The surface that this antibody Fv covers on the tail terminator from Methylobacteriaceae is a group of strands bordered by loops. It mixes nonpolar side chains with many acidic ones and a few basic ones.

Target sequence: MPSKREQVIEAVAALVKAALPKAAHYRNEVKQRTIPTNGYVNVDDGDPGDPEVTLNPTTWIYEHELPVEVAANAYGTKTAEQRLDAMLQAIGGAVAADRTLGGLCDYLQVSAAATEPLTAEGAKVSRLAVVGITAVYGTTDPLN

Starting Fv: VH: QITLKESGPTLVKPTQTLTLTCTVSGFSIKLFGIHWIRQPPGKALEWLGVIYTNRGTNYNAAFMSRLTITKDNSKNQVVLTMNNMDPVDTATYYCARFNRYMQAALYWGQGTLVTVSS VL: DIQMTQSPSSLSASVGDRVTITCKASQDIDSWLAWYQQKPGKAPKLLIYDASIRHTGVPDRFSGSGYGTDFTFTISSLQPEDIATYFCQQGYSNEYTFGQGTKLEIK

Modelled complex:
């Protein structure tokens, strides 16, 4: 049985994949060669950070932010900016619809996106954004 | 506005340990990896290593025995530690953020010259 | 690791000249090649990635081409502000390597 940390990461990745089923989906991808027609998403494990510890019973509470990289290109009459925005809205909507990952975490939220252009001036640009998805969850054991 | 800034000593004696800090603003190191690159005077750039968002690291094999990169997410800072400095390690040291799609360094710090001499 | 060999190491040209710099990789790197401009006392600036794609805001006179092991960087009409050292960089492997640089001077 995977650790709580691993279950949360897998559930966030699954939530994002369900929101964007046509996109290419990766986990901890270091290198990306091209942007597919329907874009791509990469979910990094991130860093759970230092927990808050509570008593009665002893519980380690994490605010675990996972970086989610989202990329789009221009297609048809839509710009890369418009298509990226639609992908980000889909992710935001999926989080809003399931803020507990089906009870796996206490709270799930998204952070502001950081965006950058990927292509040459004068052409429709490709766009990349990174958003943080933060899951708040507790465990009875830091390694479980 | 995205900025990276290197800070630390500019003069180090042979055998001593170099510690440099990269302070980042305009983005979170929780969301982006940070790379270290150096340039000896008049010579090519040398990629040293990277620390990823999950604290995983990848180091240039030529330096890995004496190189450590760590980070403090709460301060938005990344730290380079290099042991057993030698005069050949005299260089300008940069921190940088790569773009994964480009596989190239898009944002650079201003750099800091570190001189290793007696 | 992947060795990147640039030529020439230095070059003098007049304003308006066409300038060509080459970069050779020790193995096939597909199109994972970037070109940088570095002015004295400054950090490198990315000009070209994926061998031929200009980064946003880079003037049209800068171009790149190539695939595999042989790559070319061209300035179509040299301007006075183009005095710099130019570097190639492979992004094929996770251990990035750079060419030794080409110092460009105006006659």
């Amino acid at each position: 049985m995977p650790s709580k940390r691993e279950q949360v990461i897998e559930a966030v990745a699954a939530l994002v994949k369900a929101a964007l089923p046509k996109a290419a989906h990766y986990r901890n991808e270091v290198k990306q060669r091209t942007i597919p027609t329907n874009g791509y998403v990469n979910v990094d494990d991130g860093d759970p950070g230092d927990p808050e510890v509570t008593l009665n019973p002893t519980t380690w509470i994490y605010e675990h932010e996972l970086p989610v990289e989202v990329a789009a290109n221009a297609y048809g009459t839509k710009t890369a900016e418009q298509r990226l925005d639609a992908m980000l809205q889909a992710i935001g909507g999926a989080v809003a619809a399931d803020r507990t990952l089906g009870g796996l975490c206490d709270y799930l939220q998204v952070s502001a996106a950081a965006t950058e252009p990927l292509t040459a001036e004068g052409a429709k640009v490709s766009r990349l954004a990174v958003v943080g998805i933060t899951a708040v969850y507790g465990t009875t054991d830091p390694l479980n | 506005q995205i900025t990276l800034k290197e800070s630390g000593p500019t003069l180090v004696k042979p055998t001593q340990t170099l510690t440099l800090t990269c302070t980042v603003s305009g983005f979170s190191i929780k969301l982006f990896g940070i790379h270290w690159i150096r340039q000896p005077p008049g010579k090519a750039l040398e990629w040293l290593g990277v620390i990823y968002t999950n604290r995983g690291t990848n180091y240039n094999a030529a330096f890995m025995s004496r190189l450590t990169i760590t980070k403090d997410n709460s301060k938005n800072q990344v730290v380079l530690t290099m042991n057993n400095m030698d005069p050949v390690d005299t260089a300008t040291y940069y921190c940088a953020r790569f773009n994964r799609y480009m596989q190239a360094a898009l944002y650079w710090g201003q750099g800091t010259l570190v001189t290793v001499s007696s | 690791d992947i060795q990147m060999t640039q030529s020439p190491s230095s070059l003098s040209a007049s304003v308006g000249d066409r300038v060509t710099i080459t970069c050779k990789a020790s193995q096939d790197i597909d199109s994972w090649l970037a070109w940088y401009q570095q002015k004295p006392g400054k950090a490198p600036k990315l000009l070209i990635y994926d061998a031929s794609i200009r980064h946003t805001g880079v003037p049209d006179r800068f171009s790149g081409s190539g695939y595999g092991t042989d790559f070319t960087f061209t300035i179509s009409s040299l301007q006075p502000e183009d005095i710099a050292t130019y570097f190639c960089q492979q992004g094929y492997s996770n251990e990035y390597t750079f060419g030794q640089g080409t110092k460009l001077e105006i006659k």

Binder residues carry H: for the heavy chain or L: for the light chain, and target residues have no prefix. Numbering is sequential along each chain, without an antibody scheme. All structures and binding effects here are model predictions, and none is an experimental finding. Each candidate is made from, and compared with, the reference: the best design so far.

## Candidate 1

H:Tyr101→Leu replaces a CDR-H3 ring resting against Arg33 and Thr34, while L:Arg54→Trp changes a CDR-L2 residue without lasting target contact. Predicted binding is improved, and both substitutions enter the reference.

The leucine meets Ile35, Thr119 and Leu128, although L:Asp30 loses its salt bridge to Arg33. Since the new tryptophan has no stable contact either, the leucine's nonpolar packing is the likelier cause.

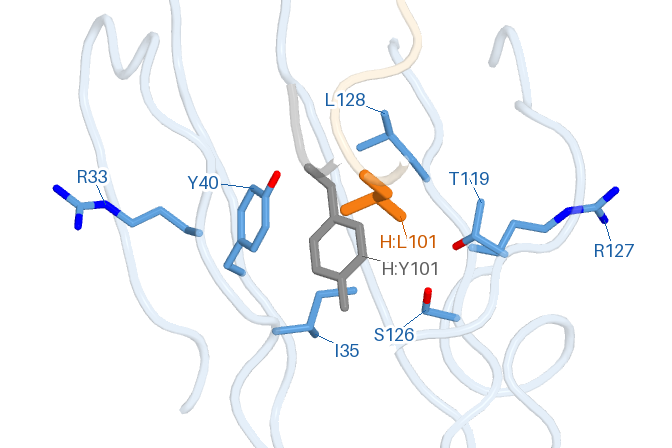
H:Tyr101→Leu near Ile35, Thr119 and Leu128, with the old side chain gray, the new one orange and target residues blue. Throughout, dashed lines are the polar contacts of just the one model drawn; a bond that most other predictions lack is treated as absent in the text.

## Candidate 2

H:Leu31→Ile alters a CDR-H1 residue lying against Glu65, Pro67 and Val130. It comes with H:Tyr107→Arg and L:His55→Gly, at positions that both graze Pro117. Predicted affinity falls sharply, so the reference stays.

The model cannot place this Fv reliably, leaving no contacts to explain the loss.

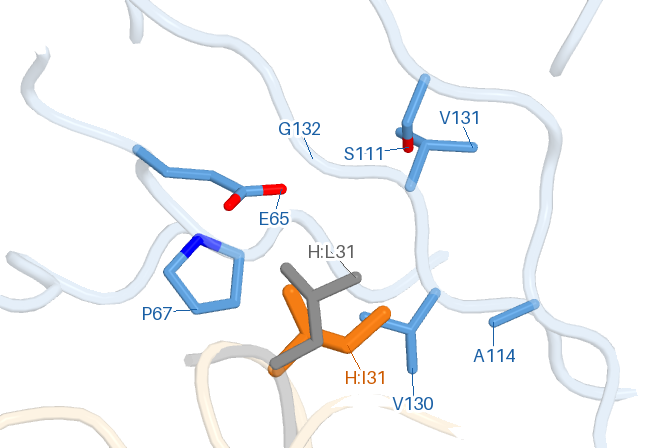
H:Leu31→Ile with Glu65, Pro67 and Val130.

## Candidate 3

H:Arg100→Leu removes a CDR-H3 side chain that pairs with Glu69 and hydrogen-bonds to Tyr40 and the Glu29 backbone. H:Tyr52→Met and L:Asp50→Gln change residues that brush Val30 and Ala120, respectively. Predicted binding is essentially unchanged, and nothing is carried forward.

H:Leu100 lies against Leu128, while H:Gln103 and L:Tyr96 gain hydrogen bonds to Lys31. These contacts may offset the arginine's lost polar interactions.

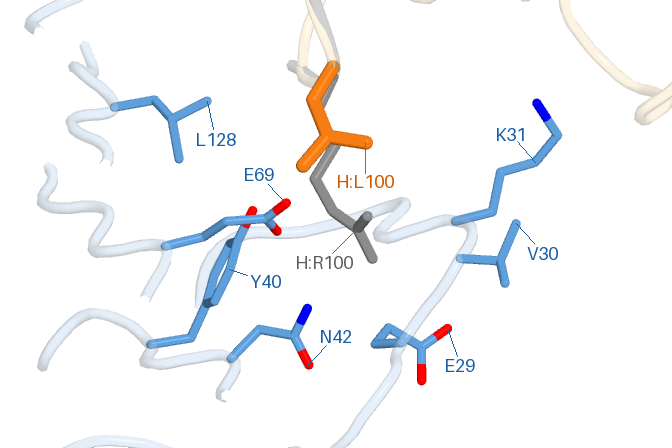
H:Arg100→Leu among Glu29, Tyr40, Glu69 and Leu128.

## Candidate 4

H:Asn99→Ile changes a CDR-H3 residue only loosely touching Glu116, Pro117 and Thr119, and L:Trp54→Arg restores a starting residue outside the contact surface. The result is a predicted gain, and both are kept.

The isoleucine settles against Glu116 and Pro117, and the H:Arg100 backbone gains a hydrogen bond to Glu116. Even glutamate has a hydrocarbon stem to pack against, so a branched nonpolar neighbour may help seat the loop.

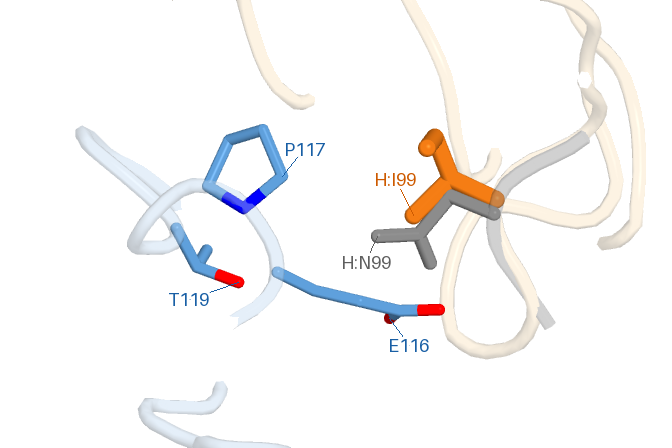
H:Asn99→Ile beside Glu116, Pro117 and Thr119.

## Candidate 5

H:Arg100→Lys shortens the residue that pairs with Glu69 and bonds to the Glu29 and Gln32 backbones. H:Gly33→Pro and L:Asp50→Thr alter positions currently without persistent contacts. By the model, this candidate is more likely to bind, and it becomes the reference.

Lysine retains the Glu69 and Glu29 interactions and bonds to Tyr40, while the threonine rests on Glu121. Removing a negative charge near that glutamate plausibly helps. The proline, still without steady contact, might stiffen CDR-H1, but the three effects cannot be separated.

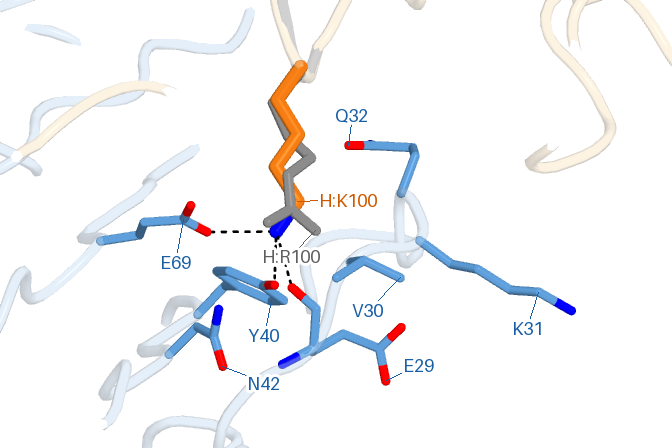
H:Arg100→Lys with Glu29, Tyr40 and Glu69.

## Candidate 6

H:Lys100→Arg changes the partner of Glu69 and Tyr40, and L:Thr50→Asp that of Glu121. H:Leu101→Ile reshapes a side chain nestled among Ile35, Thr119 and Ser126 through Leu128. Predicted binding is greatly reduced, and the reference stands.

Arginine keeps the salt bridge but lacks the Tyr40 bond, isoleucine packs only against Leu118 and Leu128, and aspartate leaves Glu121. Several modest disruptions probably add up, even though two of the substitutions look conservative.

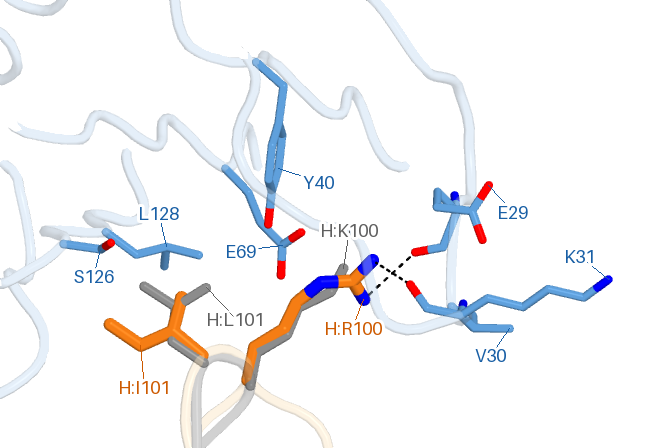
H:Lys100→Arg and H:Leu101→Ile near Tyr40, Glu69, Ser126 and Leu128.

## Candidate 7

H:Ile99→Asn and L:Thr50→Asp return two starting residues, replacing side chains that lie against Glu116 and Glu121, respectively. The pair is predicted to impair binding and is dropped.

Both new residues merely skim the target, and H:Lys100 loses its bond to Tyr40. Looser packing and repulsion between the aspartate and Glu121 are reasonable explanations.

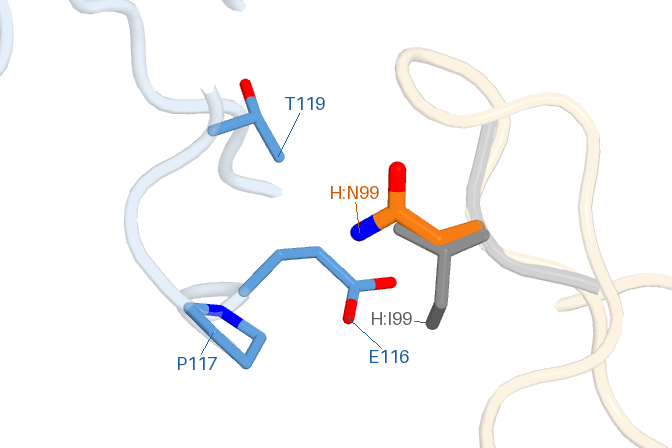
H:Ile99→Asn beside Glu116, Pro117 and Thr119.

## Candidate 8

H:Leu101→Ile, at the patch spanning Ile35 and Leu128, is now paired with L:Asn94→Gly, which removes a CDR-L3 side chain touching Lys31. Predicted affinity falls, and neither is kept.

Isoleucine gains Gln32 but loses Ile35 and Ser126, glycine hardly reaches Lys31, and the bond from H:Lys100 to Tyr40 disappears. Branching next to the backbone may suit this patch less well than leucine's shape, though the glycine could also contribute.

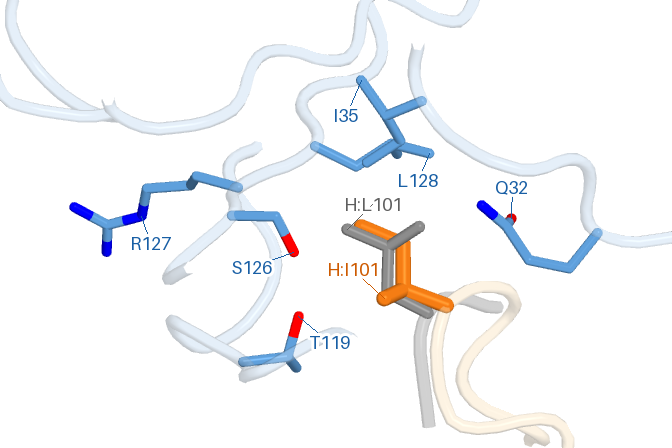
H:Leu101→Ile among Gln32, Ile35, Ser126 and Leu128.

## Candidate 9

H:Ile99→Pro changes the residue against Glu116, H:Leu106→Asp one at the edge of Pro117, and L:Ile53→Gln one resting on Ala120. A large predicted loss follows, leaving the reference in place.

Proline and glutamine preserve their predecessors' partners, but aspartate has no lasting contact, and H:Arg97 loses its salt bridge to Glu116. The proline's restricted backbone or the added negative charge may disturb CDR-H3.

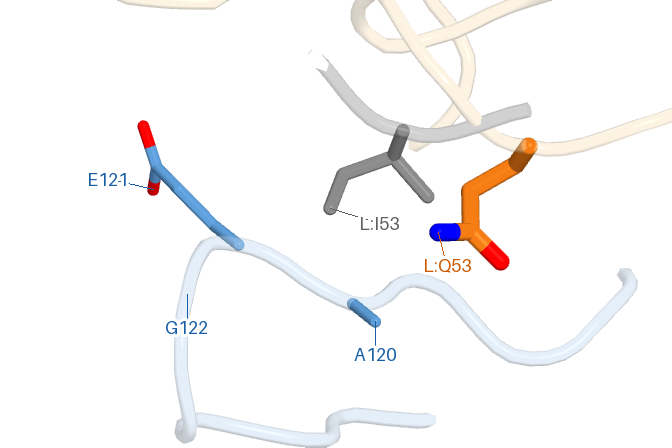
L:Ile53→Gln with Ala120, Glu121 and Gly122.

## Candidate 10

H:Thr53→Gln lengthens a CDR-H2 residue that hydrogen-bonds to Asp44 and touches Pro67. H:Gln103→Gly removes a CDR-H3 side chain lying against Gln32. Predicted affinity rises, making this the new reference.

H:Gln53 packs against Asp44 and Pro67 without the hydrogen bond, and glycine only grazes Gln32. Elsewhere, H:Asn54 meets Asp44 and L:Thr50 bonds to the Ala120 backbone. These scattered gains suggest that the Fv settles a little differently.

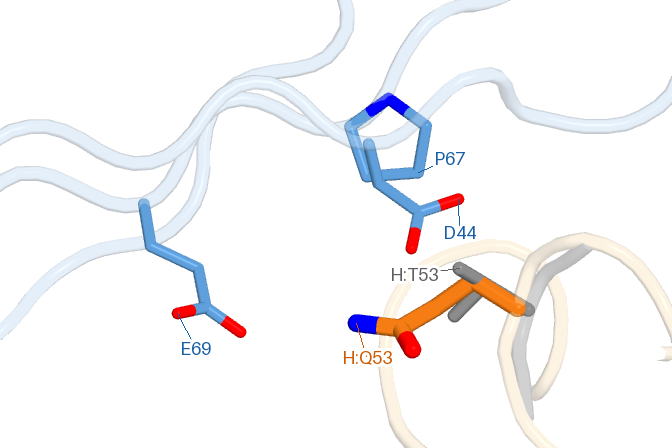
H:Thr53→Gln near Asp44, Pro67 and Glu69.

## Candidate 11

H:Leu101→Tyr returns a ring to the site among Ile35, Thr119 and Leu128, while L:Trp32→Asp replaces a CDR-L1 ring resting on Gln32. The model finds this candidate much less likely to bind, and it is discarded.

Tyrosine reaches Arg33 but keeps only Leu128 of the leucine's partners. The aspartate forms a salt bridge with Arg33, which apparently cannot repay the lost packing and the lost light-chain hydrogen bonds to Gln32 and Ala120.

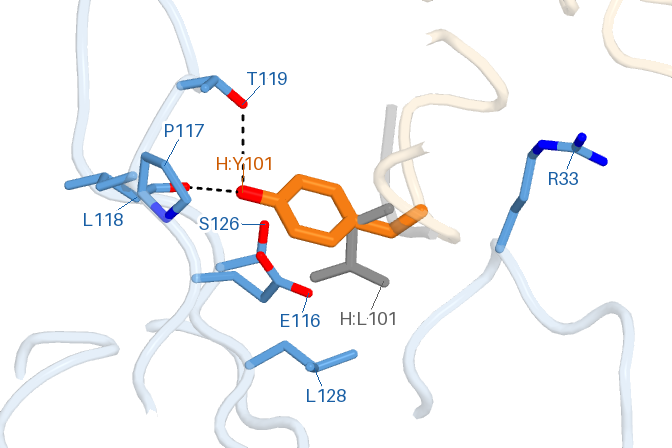
H:Leu101→Tyr with Arg33, Thr119 and Leu128.

## Candidate 12

H:Leu31→Asp puts a charge where leucine covers Pro67 and Val130, and H:Arg97→Ser replaces the CDR-H3 salt-bridge partner of Glu116. Together they are predicted to impair binding severely, so the reference holds.

The aspartate still touches Val130 but sits near the negative Glu65, and serine makes no stable contact. Both substitutions make the binder more negative, which probably suits this acidic surface poorly.

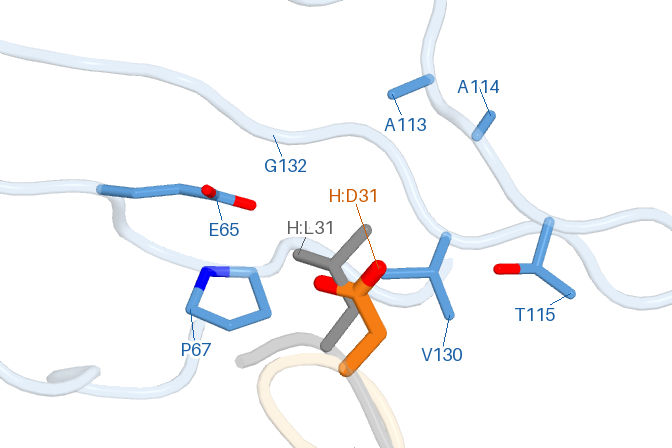
H:Leu31→Asp near Glu65, Pro67 and Val130.

## Candidate 13

H:Phe32→Tyr adds a hydroxyl to a CDR-H1 ring covering Ala114, Glu116 and Val130. H:Lys100→Arg enlarges the residue held by Glu29, Tyr40 and Glu69. Predicted binding is strongly reduced, and both are rejected.

Tyrosine bonds to the Ala114 backbone, and arginine keeps the lysine's polar partners while adding the Lys31 backbone. However, H:Ile99 loses its packing against Glu116, as does H:Leu101 against Thr119. The extra hydrogen bonds may come at the cost of neighbouring fit.

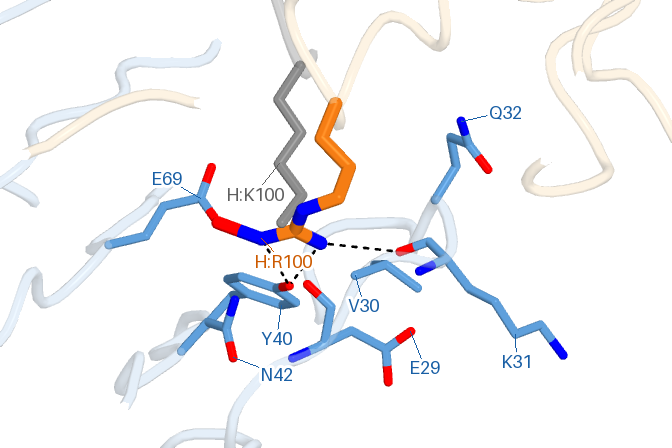
H:Lys100→Arg among Glu29, Lys31, Tyr40 and Glu69.

## Candidate 14

H:Gln53→Thr restores the starting residue beside Asp44 and Pro67, and L:Ile53→Asn makes a neighbour of Ala120 polar. Predicted affinity stays about level, and the reference is retained.

Threonine recovers its hydrogen bond to Asp44, although H:Asn54 no longer packs there, and L:Asn53 still meets Ala120. Both positions seem tolerant. This hints that H:Gly103 matters in candidate 10, without isolating it.

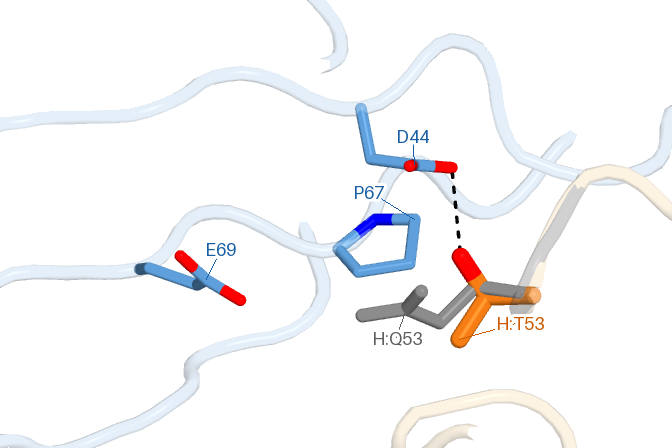
H:Gln53→Thr near Asp44, Pro67 and Glu69.

## Candidate 15

H:Phe32→His places a smaller, more polar ring at the site over Ala114, Glu116 and Val130, while H:Arg97→Gln neutralizes the partner of Glu116. The predicted loss is large, and neither substitution is adopted.

Histidine retains only Val130, glutamine has no lasting contact, and H:Leu31 and H:Ile99 also lose packing. The missing salt bridge and weaker nonpolar cover could both contribute.

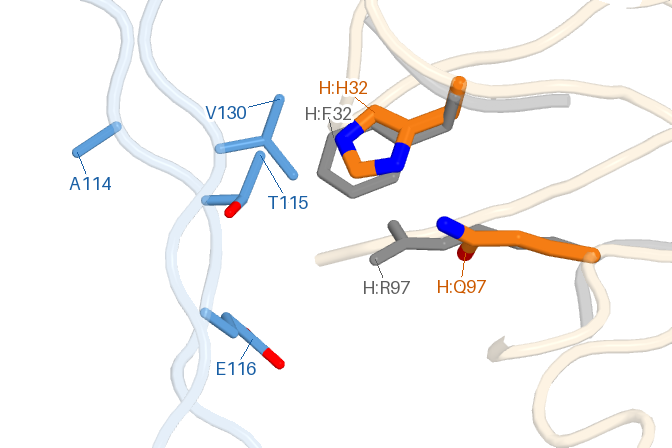
H:Phe32→His and H:Arg97→Gln with Ala114, Glu116 and Val130.

## The resulting design

Candidate 10 is the overall best, with predicted binding much improved over the start. It carries H:Gly33→Pro, H:Thr53→Gln, H:Asn99→Ile, H:Arg100→Lys, H:Tyr101→Leu, H:Gln103→Gly and L:Asp50→Thr, and its interface is modelled with confidence.

Final Fv: VH: QITLKESGPTLVKPTQTLTLTCTVSGFSIKLFPIHWIRQPPGKALEWLGVIYQNRGTNYNAAFMSRLTITKDNSKNQVVLTMNNMDPVDTATYYCARFIKLMGAALYWGQGTLVTVSS VL: DIQMTQSPSSLSASVGDRVTITCKASQDIDSWLAWYQQKPGKAPKLLIYTASIRHTGVPDRFSGSGYGTDFTFTISSLQPEDIATYFCQQGYSNEYTFGQGTKLEIK

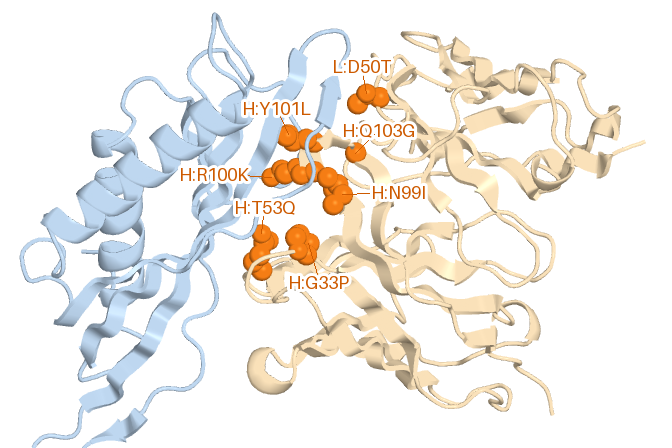
The whole final complex, with the target pale blue, the binder pale orange and side chains that differ from the start as orange spheres.

The predictions favor a CDR-H3 that combines positive charges with closely fitted aliphatic side chains. H:Arg97 pairs with Glu116, H:Ile99 packs beside it, H:Lys100 joins Glu29, Tyr40 and Glu69, and H:Leu101 occupies the patch around Ile35, Thr119 and Leu128. Around this core, they favor nonpolar H:Leu31 and H:Phe32 over Val130, and a small neutral residue such as L:Thr50 beside Ala120 and Glu121. Position 53 of either chain appears more permissive.

Because every candidate combines substitutions, these individual preferences remain inferences. The predictions argue against placing acidic residues near Glu65 or Glu121, breaking the Glu116 salt bridge, or exchanging H:Leu101 for isoleucine or tyrosine. They also disfavor gaining a hydrogen bond or salt bridge at the expense of the surrounding packing.